User: The target is the mitochondrial redox protein FMP46 from Naumovozyma.

Target sequence: MSLFRTIQKNPRTISLFCDSIENNKSCSSILQFLKADTSNKFNVELVSTFPTLDQLKYIYGINPIVSSIQVNHINGILKLKSFDPLFGSSLHKCVKSGVWNPNVSLWVDWEKKCIGNDLKSIQDLFKINL

Starting minibinder: SAAAREAFLRYLAKGALSRFLRPQGRGDRAGIRRLMRDFAELVRSPDDLRIIRRTIEEETGDRDFAERFIALLEAAL

Folding the sequences together gives this model.
Amino acid sequence: MSLFRTIQKNPRTISLFCDSIENNKSCSSILQFLKADTSNKFNVELVSTFPTLDQLKYIYGINPIVSSIQVNHINGILKLKSFDPLFGSSLHKCVKSGVWNPNVSLWVDWEKKCIGNDLKSIQDLFKINL
Amino acid sequence: SAAAREAFLRYLAKGALSRFLRPQGRGDRAGIRRLMRDFAELVRSPDDLRIIRRTIEEETGDRDFAERFIALLEAAL
């Protein structure tokens, strides 16, 4: 399938980085909201692994405050080598090590270049979406 | 037309960027190679590569990343 047709079939993706859908109410509420939305066309991807260094740099560049709320010690982490075992590791383990904040969740709209930590922020994105 | 091709390449570059950055896991090198091969099939000239590079740099604010992206695309030509 050509790249052009691939993009047309899945033109927008929202990723929800979540340590536990069962134990994190922020994750479950955001997922329910996204699954219930029929007014916009997008794919939802639930992600249980820590971002790669490239992803984290991109996310941080969008909003450093949101990124820092979710990822403890983010400025030190951004200086790590791309092959560090942290990148792509289990978010459950990242919560245990204190790197990943279990009291919020991180949603990323890759095409709109927006991120947030909670239900309110994703609801606000959809209210201003044209 | 040249303007239409530039708009097409910018559209492709943004879509490819999203797929490069999406959470595919640390070990999804085969997926990245397939992405680059599929994109490379649509590249016809050095001018195309310049348009793609510029688009990636504008979208990310990261010149080093844009150069790595283009190097992967060039390797797939």

Model: All structures here are computer models, and the effects on binding are predicted from them, not measured.

User: What does G15A do in the binder's first helix?

Model: It is predicted to bind better and becomes the best design so far. Gly15 only grazes the target's Ile7, whereas alanine packs against it and generally suits a helix. The binder's Arg19 also gains a salt bridge to target Glu111, though its Tyr11 loses contact.

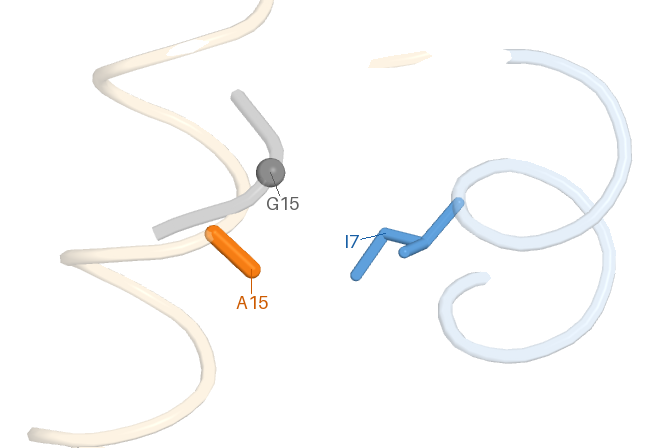
G15A beside Ile7, with the old side chain gray, the new one orange and the target blue. Here and below, any dashes link polar atoms that lie close in one sampled model; the text goes by what most predictions agree on, which may be fewer bonds.

User: What about adding A15I, A16V, S18A and E57L?

Model: The calculation favors this design, so all four carry forward. Ile15 keeps the packing on target Ile7, and Val16 brushes target Leu3. Ala18 gives up serine's hydrogen bond but still rests on the target's Trp110 and Glu111. Leu57 makes no lasting contact. More nonpolar surface may help, but no swap can be credited individually.

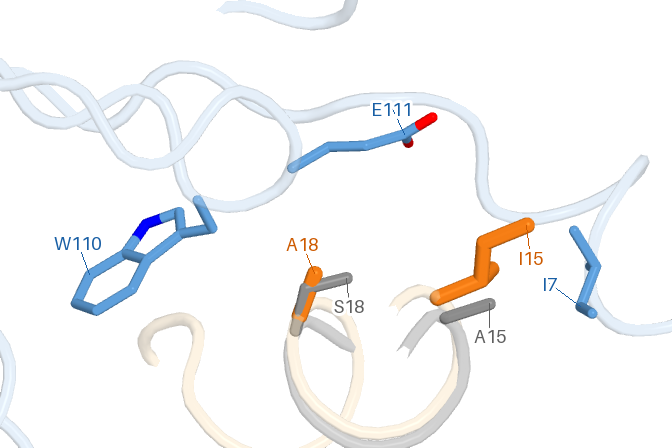
S18A and A15I with target Ile7, Trp110 and Glu111.

User: And R68Y, in the fourth helix?

Model: That is expected to hurt, and is dropped. Arg68 forms a salt bridge with the target's Asp54, while neutral tyrosine makes no steady contact. Losing the charge pair is the likely cost.

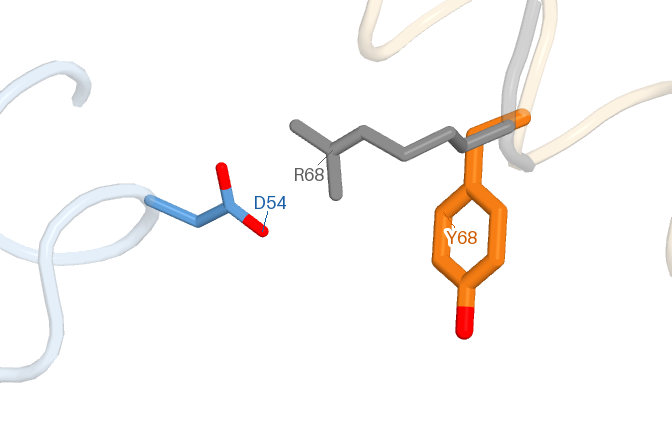
R68Y with target Asp54.

User: How does L42E fare in the second helix?

Model: The score is about level, so the best design so far stands. Glutamate packs on target Leu3 as leucine does, presumably through the nonpolar stem of its side chain.

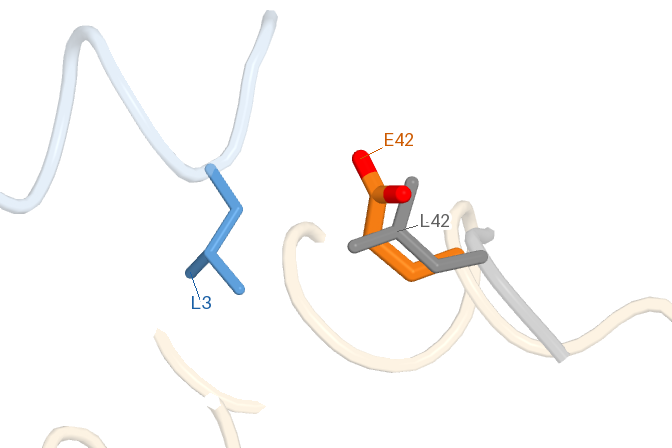
L42E with target Leu3.

User: What about reversing a charge with E74R?

Model: Predicted binding hardly changes, and the swap is not kept. Neither side chain at this fourth-helix position holds a contact with the target, which probably explains the indifference.

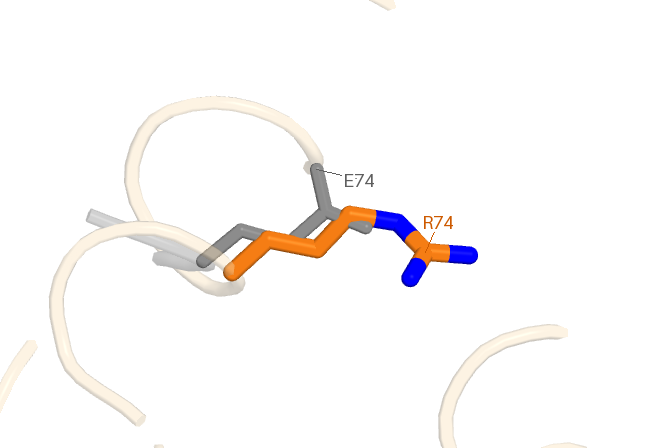
E74R, with no target residue near enough to draw.

User: Does F8V matter?

Model: The calculation finds little difference, and Phe8 stays. Its ring in the first helix lies against the target's Phe4, a contact the shorter valine loses. That packing may be dispensable, or offset by new contacts from binder Ile15 and Arg19.

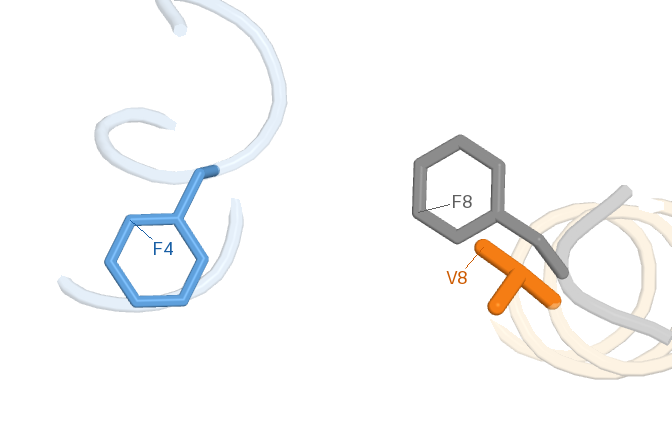
F8V with target Phe4.

User: Suppose F8I, V16R, R19T and R68N come together?

Model: This design is far inferior by the score and is set aside. It has no reliable modelled pose, so its contacts are unknown. The swaps remove Arg19, which hydrogen-bonds to the backbone of target Asn10 and pairs with Glu111, as well as Arg68, the partner of target Asp54. Those are plausible causes, though none is isolated.

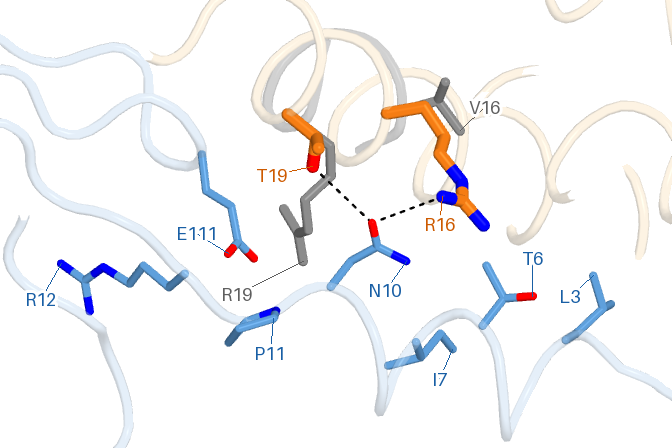
R19T and V16R with target Leu3, Thr6, Ile7, Asn10, Pro11, Arg12 and Glu111.

User: What happens with P23L, late in the first helix?

Model: Binding is predicted to improve, making this the best design so far. Pro23 packs on the target's Ser15, Phe17, Val47 and Trp110, yet Leu23 has no steady contact. Its neighbors gain instead: Arg22 forms a salt bridge with target Glu45, and Gln24 a hydrogen bond with target Thr52. Removing the rigid proline may let this stretch settle differently.

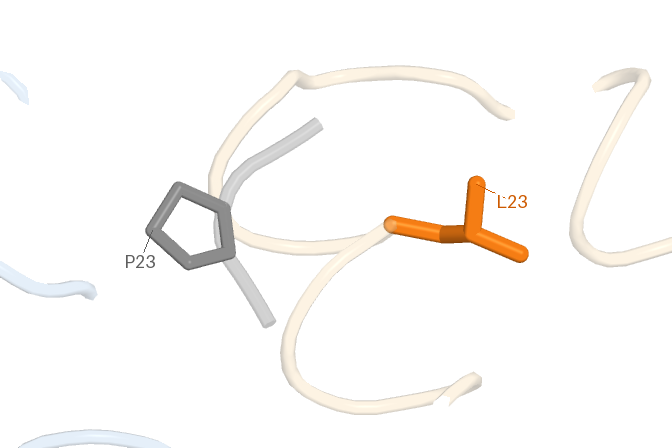
P23L, with the old binder laid onto the new pose and no target residue near enough to draw.

User: How about F65R with R68K in the fourth helix?

Model: The calculation strongly disfavors the pair, so neither is kept. Arg65 packs on target Asp54 as Phe65 does, and both new residues form salt bridges to it, so the local contacts don't explain the drop. Elsewhere, binder Gln24 loses packing on target Thr52, and binder Glu59 its backbone hydrogen bond to target Lys113.

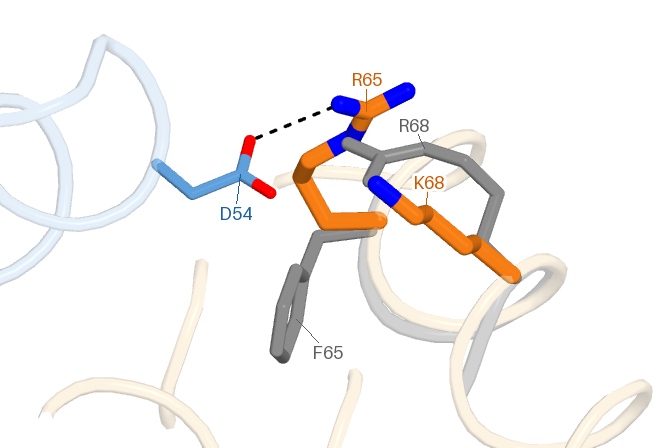
F65R and R68K with target Asp54.

User: And a larger residue in the second helix, L35Y?

Model: It comes out roughly even by the score and is left out. Leu35 just reaches the target's Leu3, while tyrosine packs on both Leu3 and Thr6. Extra contact here brings no evident predicted gain.

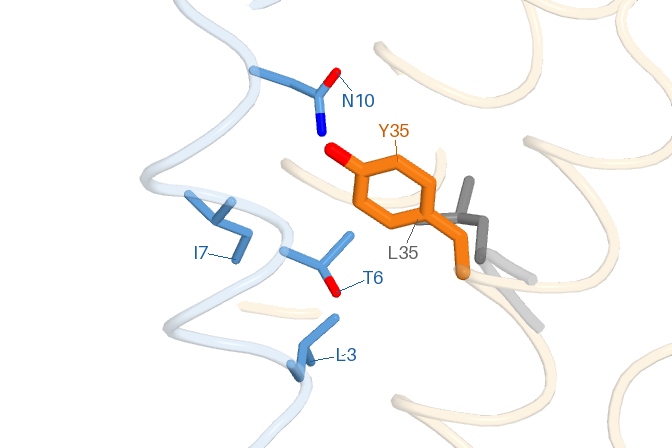
L35Y with target Leu3, Thr6, Ile7 and Asn10.

User: What do L12T, A18H, G25W and E59M do together?

Model: They are expected to hurt badly and are discarded. No dependable pose emerges. In the best design so far, Leu12 packs on the target's Leu3 and Phe4, and Glu59 pairs with its Lys113. Ala18 sits against target Trp110 and Gly25 near target Thr52 and Gln55, so bulky replacements might crowd the interface. The blame cannot be divided.

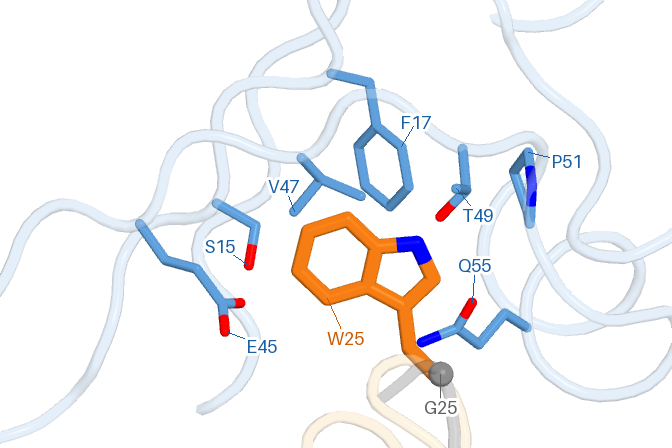
G25W laid onto the earlier pose, with target Ser15, Phe17, Glu45, Val47, Thr49, Pro51 and Gln55.

User: And V16I, R19V, E41R and R68Y?

Model: This design is predicted to bind much worse, and is not kept. Its placement on the target is uncertain. R68Y is already disfavored alone, and valine cannot reproduce Arg19's side-chain bonds to target Asn10 and Glu111. The swaps at Val16, on target Leu3, and Glu41, near target Ser2, may also contribute.

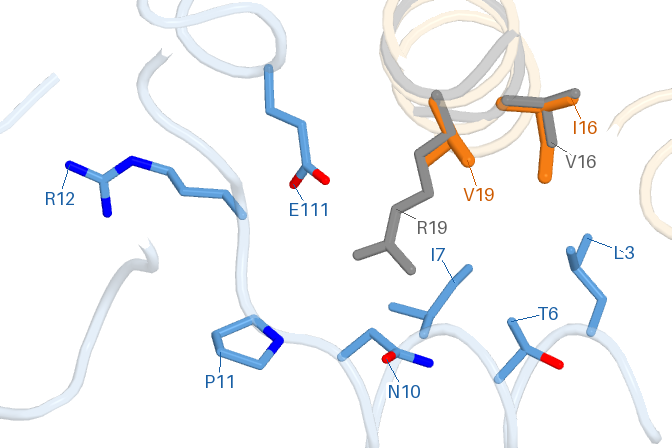
R19V and V16I laid onto the earlier pose, with target Leu3, Thr6, Ile7, Asn10, Pro11, Arg12 and Glu111.

User: What about L12D, I15Q, Q24F and L42I?

Model: The score falls sharply, so the best design so far is unchanged. The binder shifts. Asp12 hydrogen-bonds to target Ser2 instead of covering Leu3 and Phe4, Gln15 moves from target Ile7 to Phe4, and Ile42 loses target Leu3. Phe24 trades glutamine's side-chain hydrogen bonds for packing on the target's Asp54, Gln55, Tyr58 and Trp110. Putting polar groups against a hydrophobic patch may outweigh that added packing.

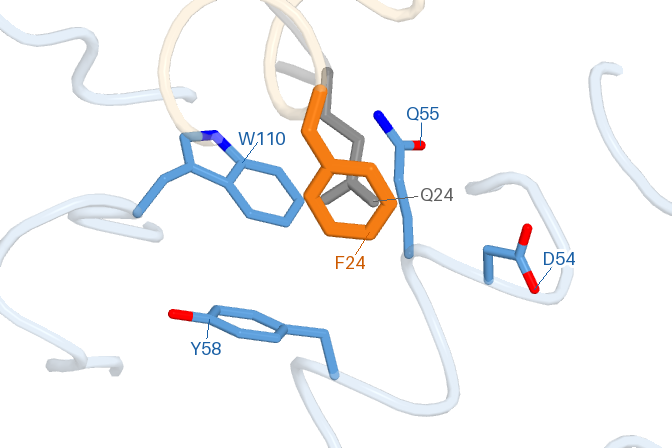
Q24F with target Asp54, Gln55, Tyr58 and Trp110, the old binder laid onto the new pose.

User: How does the loop swap D62N do?

Model: No real change is predicted, and Asp62 remains. It lies near the target's like-charged Asp54 but forms a salt bridge with its Lys57. Neutral asparagine only skims both, so the lost repulsion and attraction may cancel.

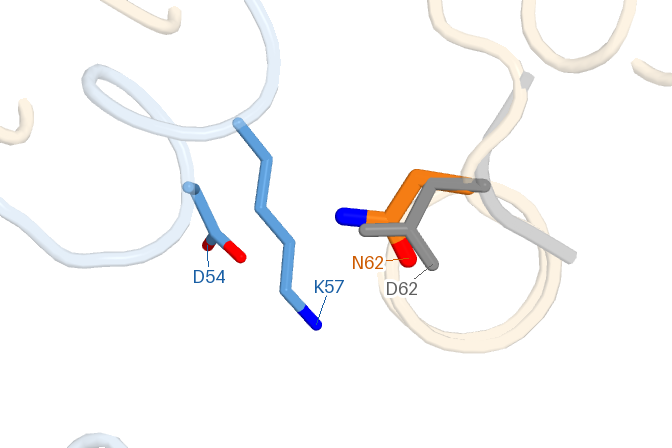
D62N with target Asp54 and Lys57.

User: What if F20Y is paired with L42E?

Model: The pair is superior by the score and gives the best design so far. Neither Phe20 nor Tyr20, in the first helix, steadily touches the target, and Glu42 preserves the packing on target Leu3. Binder Tyr11 regains target Phe4, and binder Ile15 reaches target Glu111. L42E alone made little difference on an earlier design, hinting at an indirect role for Tyr20, but F20Y is never tested alone.

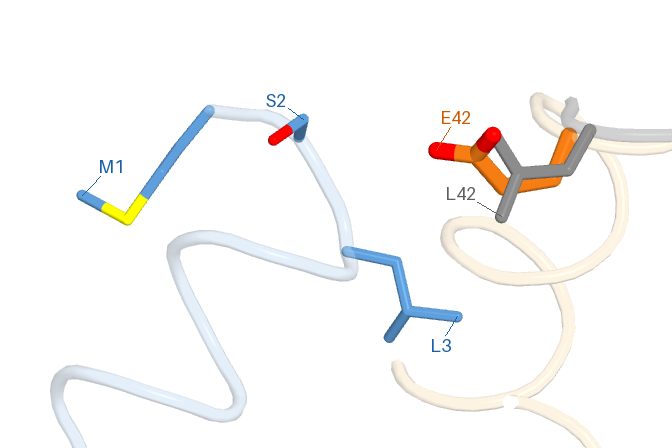
L42E with target Met1, Ser2 and Leu3.

User: And R19M with L21A?

Model: Much weaker binding is predicted, so both are dropped. The pose moves, and Met19 packs on the target's Leu3, Thr6 and Ile7 without arginine's hydrogen bond or salt bridge. Leu21 spans the target's Asp54, Gln55, Tyr58 and Trp110, whereas alanine retains only Trp110. Either loss could be responsible.

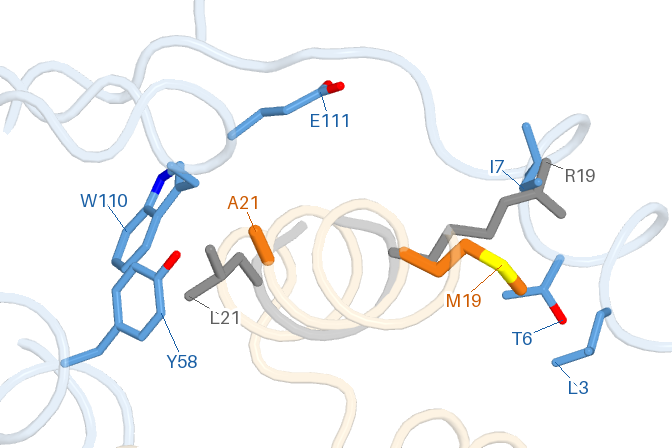
R19M and L21A with target Leu3, Thr6, Ile7, Tyr58, Trp110 and Glu111, the old binder laid onto the new pose.

User: What about R22Y, Q24E, D38N and R68Y?

Model: The calculation disfavors them, and none is adopted. Tyr22 keeps packing on target Thr13 and Trp110 but loses the salt bridge to Glu45. Glu24 still hydrogen-bonds to target Thr52 but brings negative charge beside Asp54, which also loses its partner Arg68. Asn38 stays on target Leu3. A poorer charge match is plausible, though R68Y alone might account for the result.

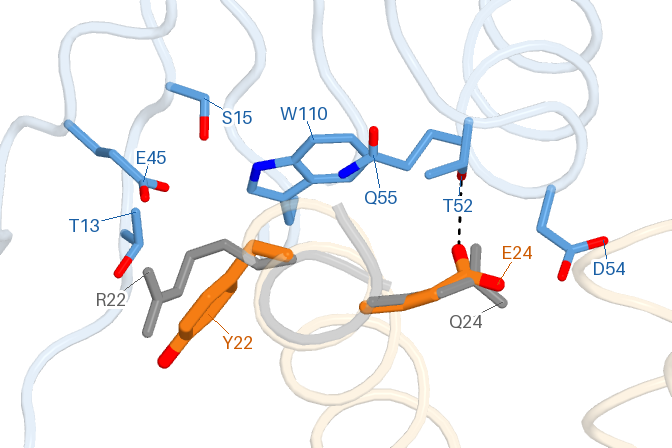
R22Y and Q24E with target Thr13, Ser15, Glu45, Thr52, Asp54, Gln55 and Trp110.

User: Which design is best overall?

Model: The one carrying G15I, A16V, S18A, F20Y, P23L, L42E and E57L. It is predicted to bind far better than the start, with a confidently modelled interface.

Final sequence: SAAAREAFLRYLAKIVLARYLRLQGRGDRAGIRRLMRDFAEEVRSPDDLRIIRRTILEETGDRDFAERFIALLEAAL

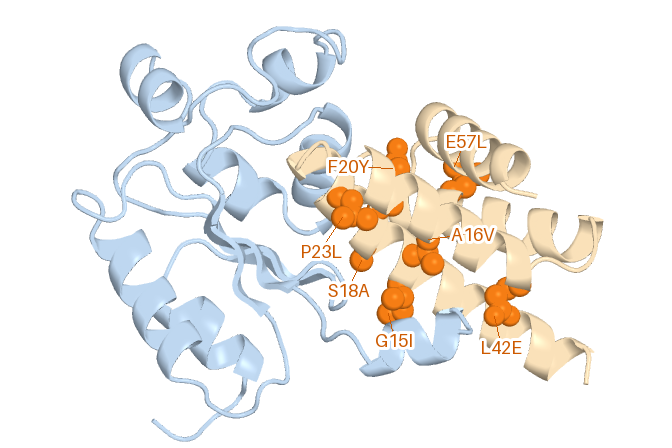
The final complex, with the target pale blue, the binder pale orange and the changed side chains as orange spheres.

User: So what does this target want from a binder?

Model: The predictions favor a first helix that lays nonpolar side chains, Leu12, Ile15 and Val16, over the target's Leu3, Phe4 and Ile7. Further along, small Ala18 and larger Leu21 meet target Trp110, with Leu21 also covering Tyr58. Leucine is preferred to proline at binder position 23.

The favored designs also match the target's acidic residues with arginines: Arg19 to Glu111, Arg22 and Arg26 to Glu45, and Arg68 to Asp54. Binder Gln24 supplies neutral hydrogen bonds to target Thr52 and Asp54, and binder Glu59 pairs with target Lys113. Of these polar residues, only Arg68 is tested alone.

The calculations argue against tyrosine at binder position 68 and against combining Arg65 with Lys68. On evidence from grouped swaps, they also discourage replacing Arg19, shrinking Leu21, making positions 12 and 15 polar, or adding bulk at 18 and 25. Binder positions 8, 35, 42, 62 and 74 appear tolerant of the single swaps tried.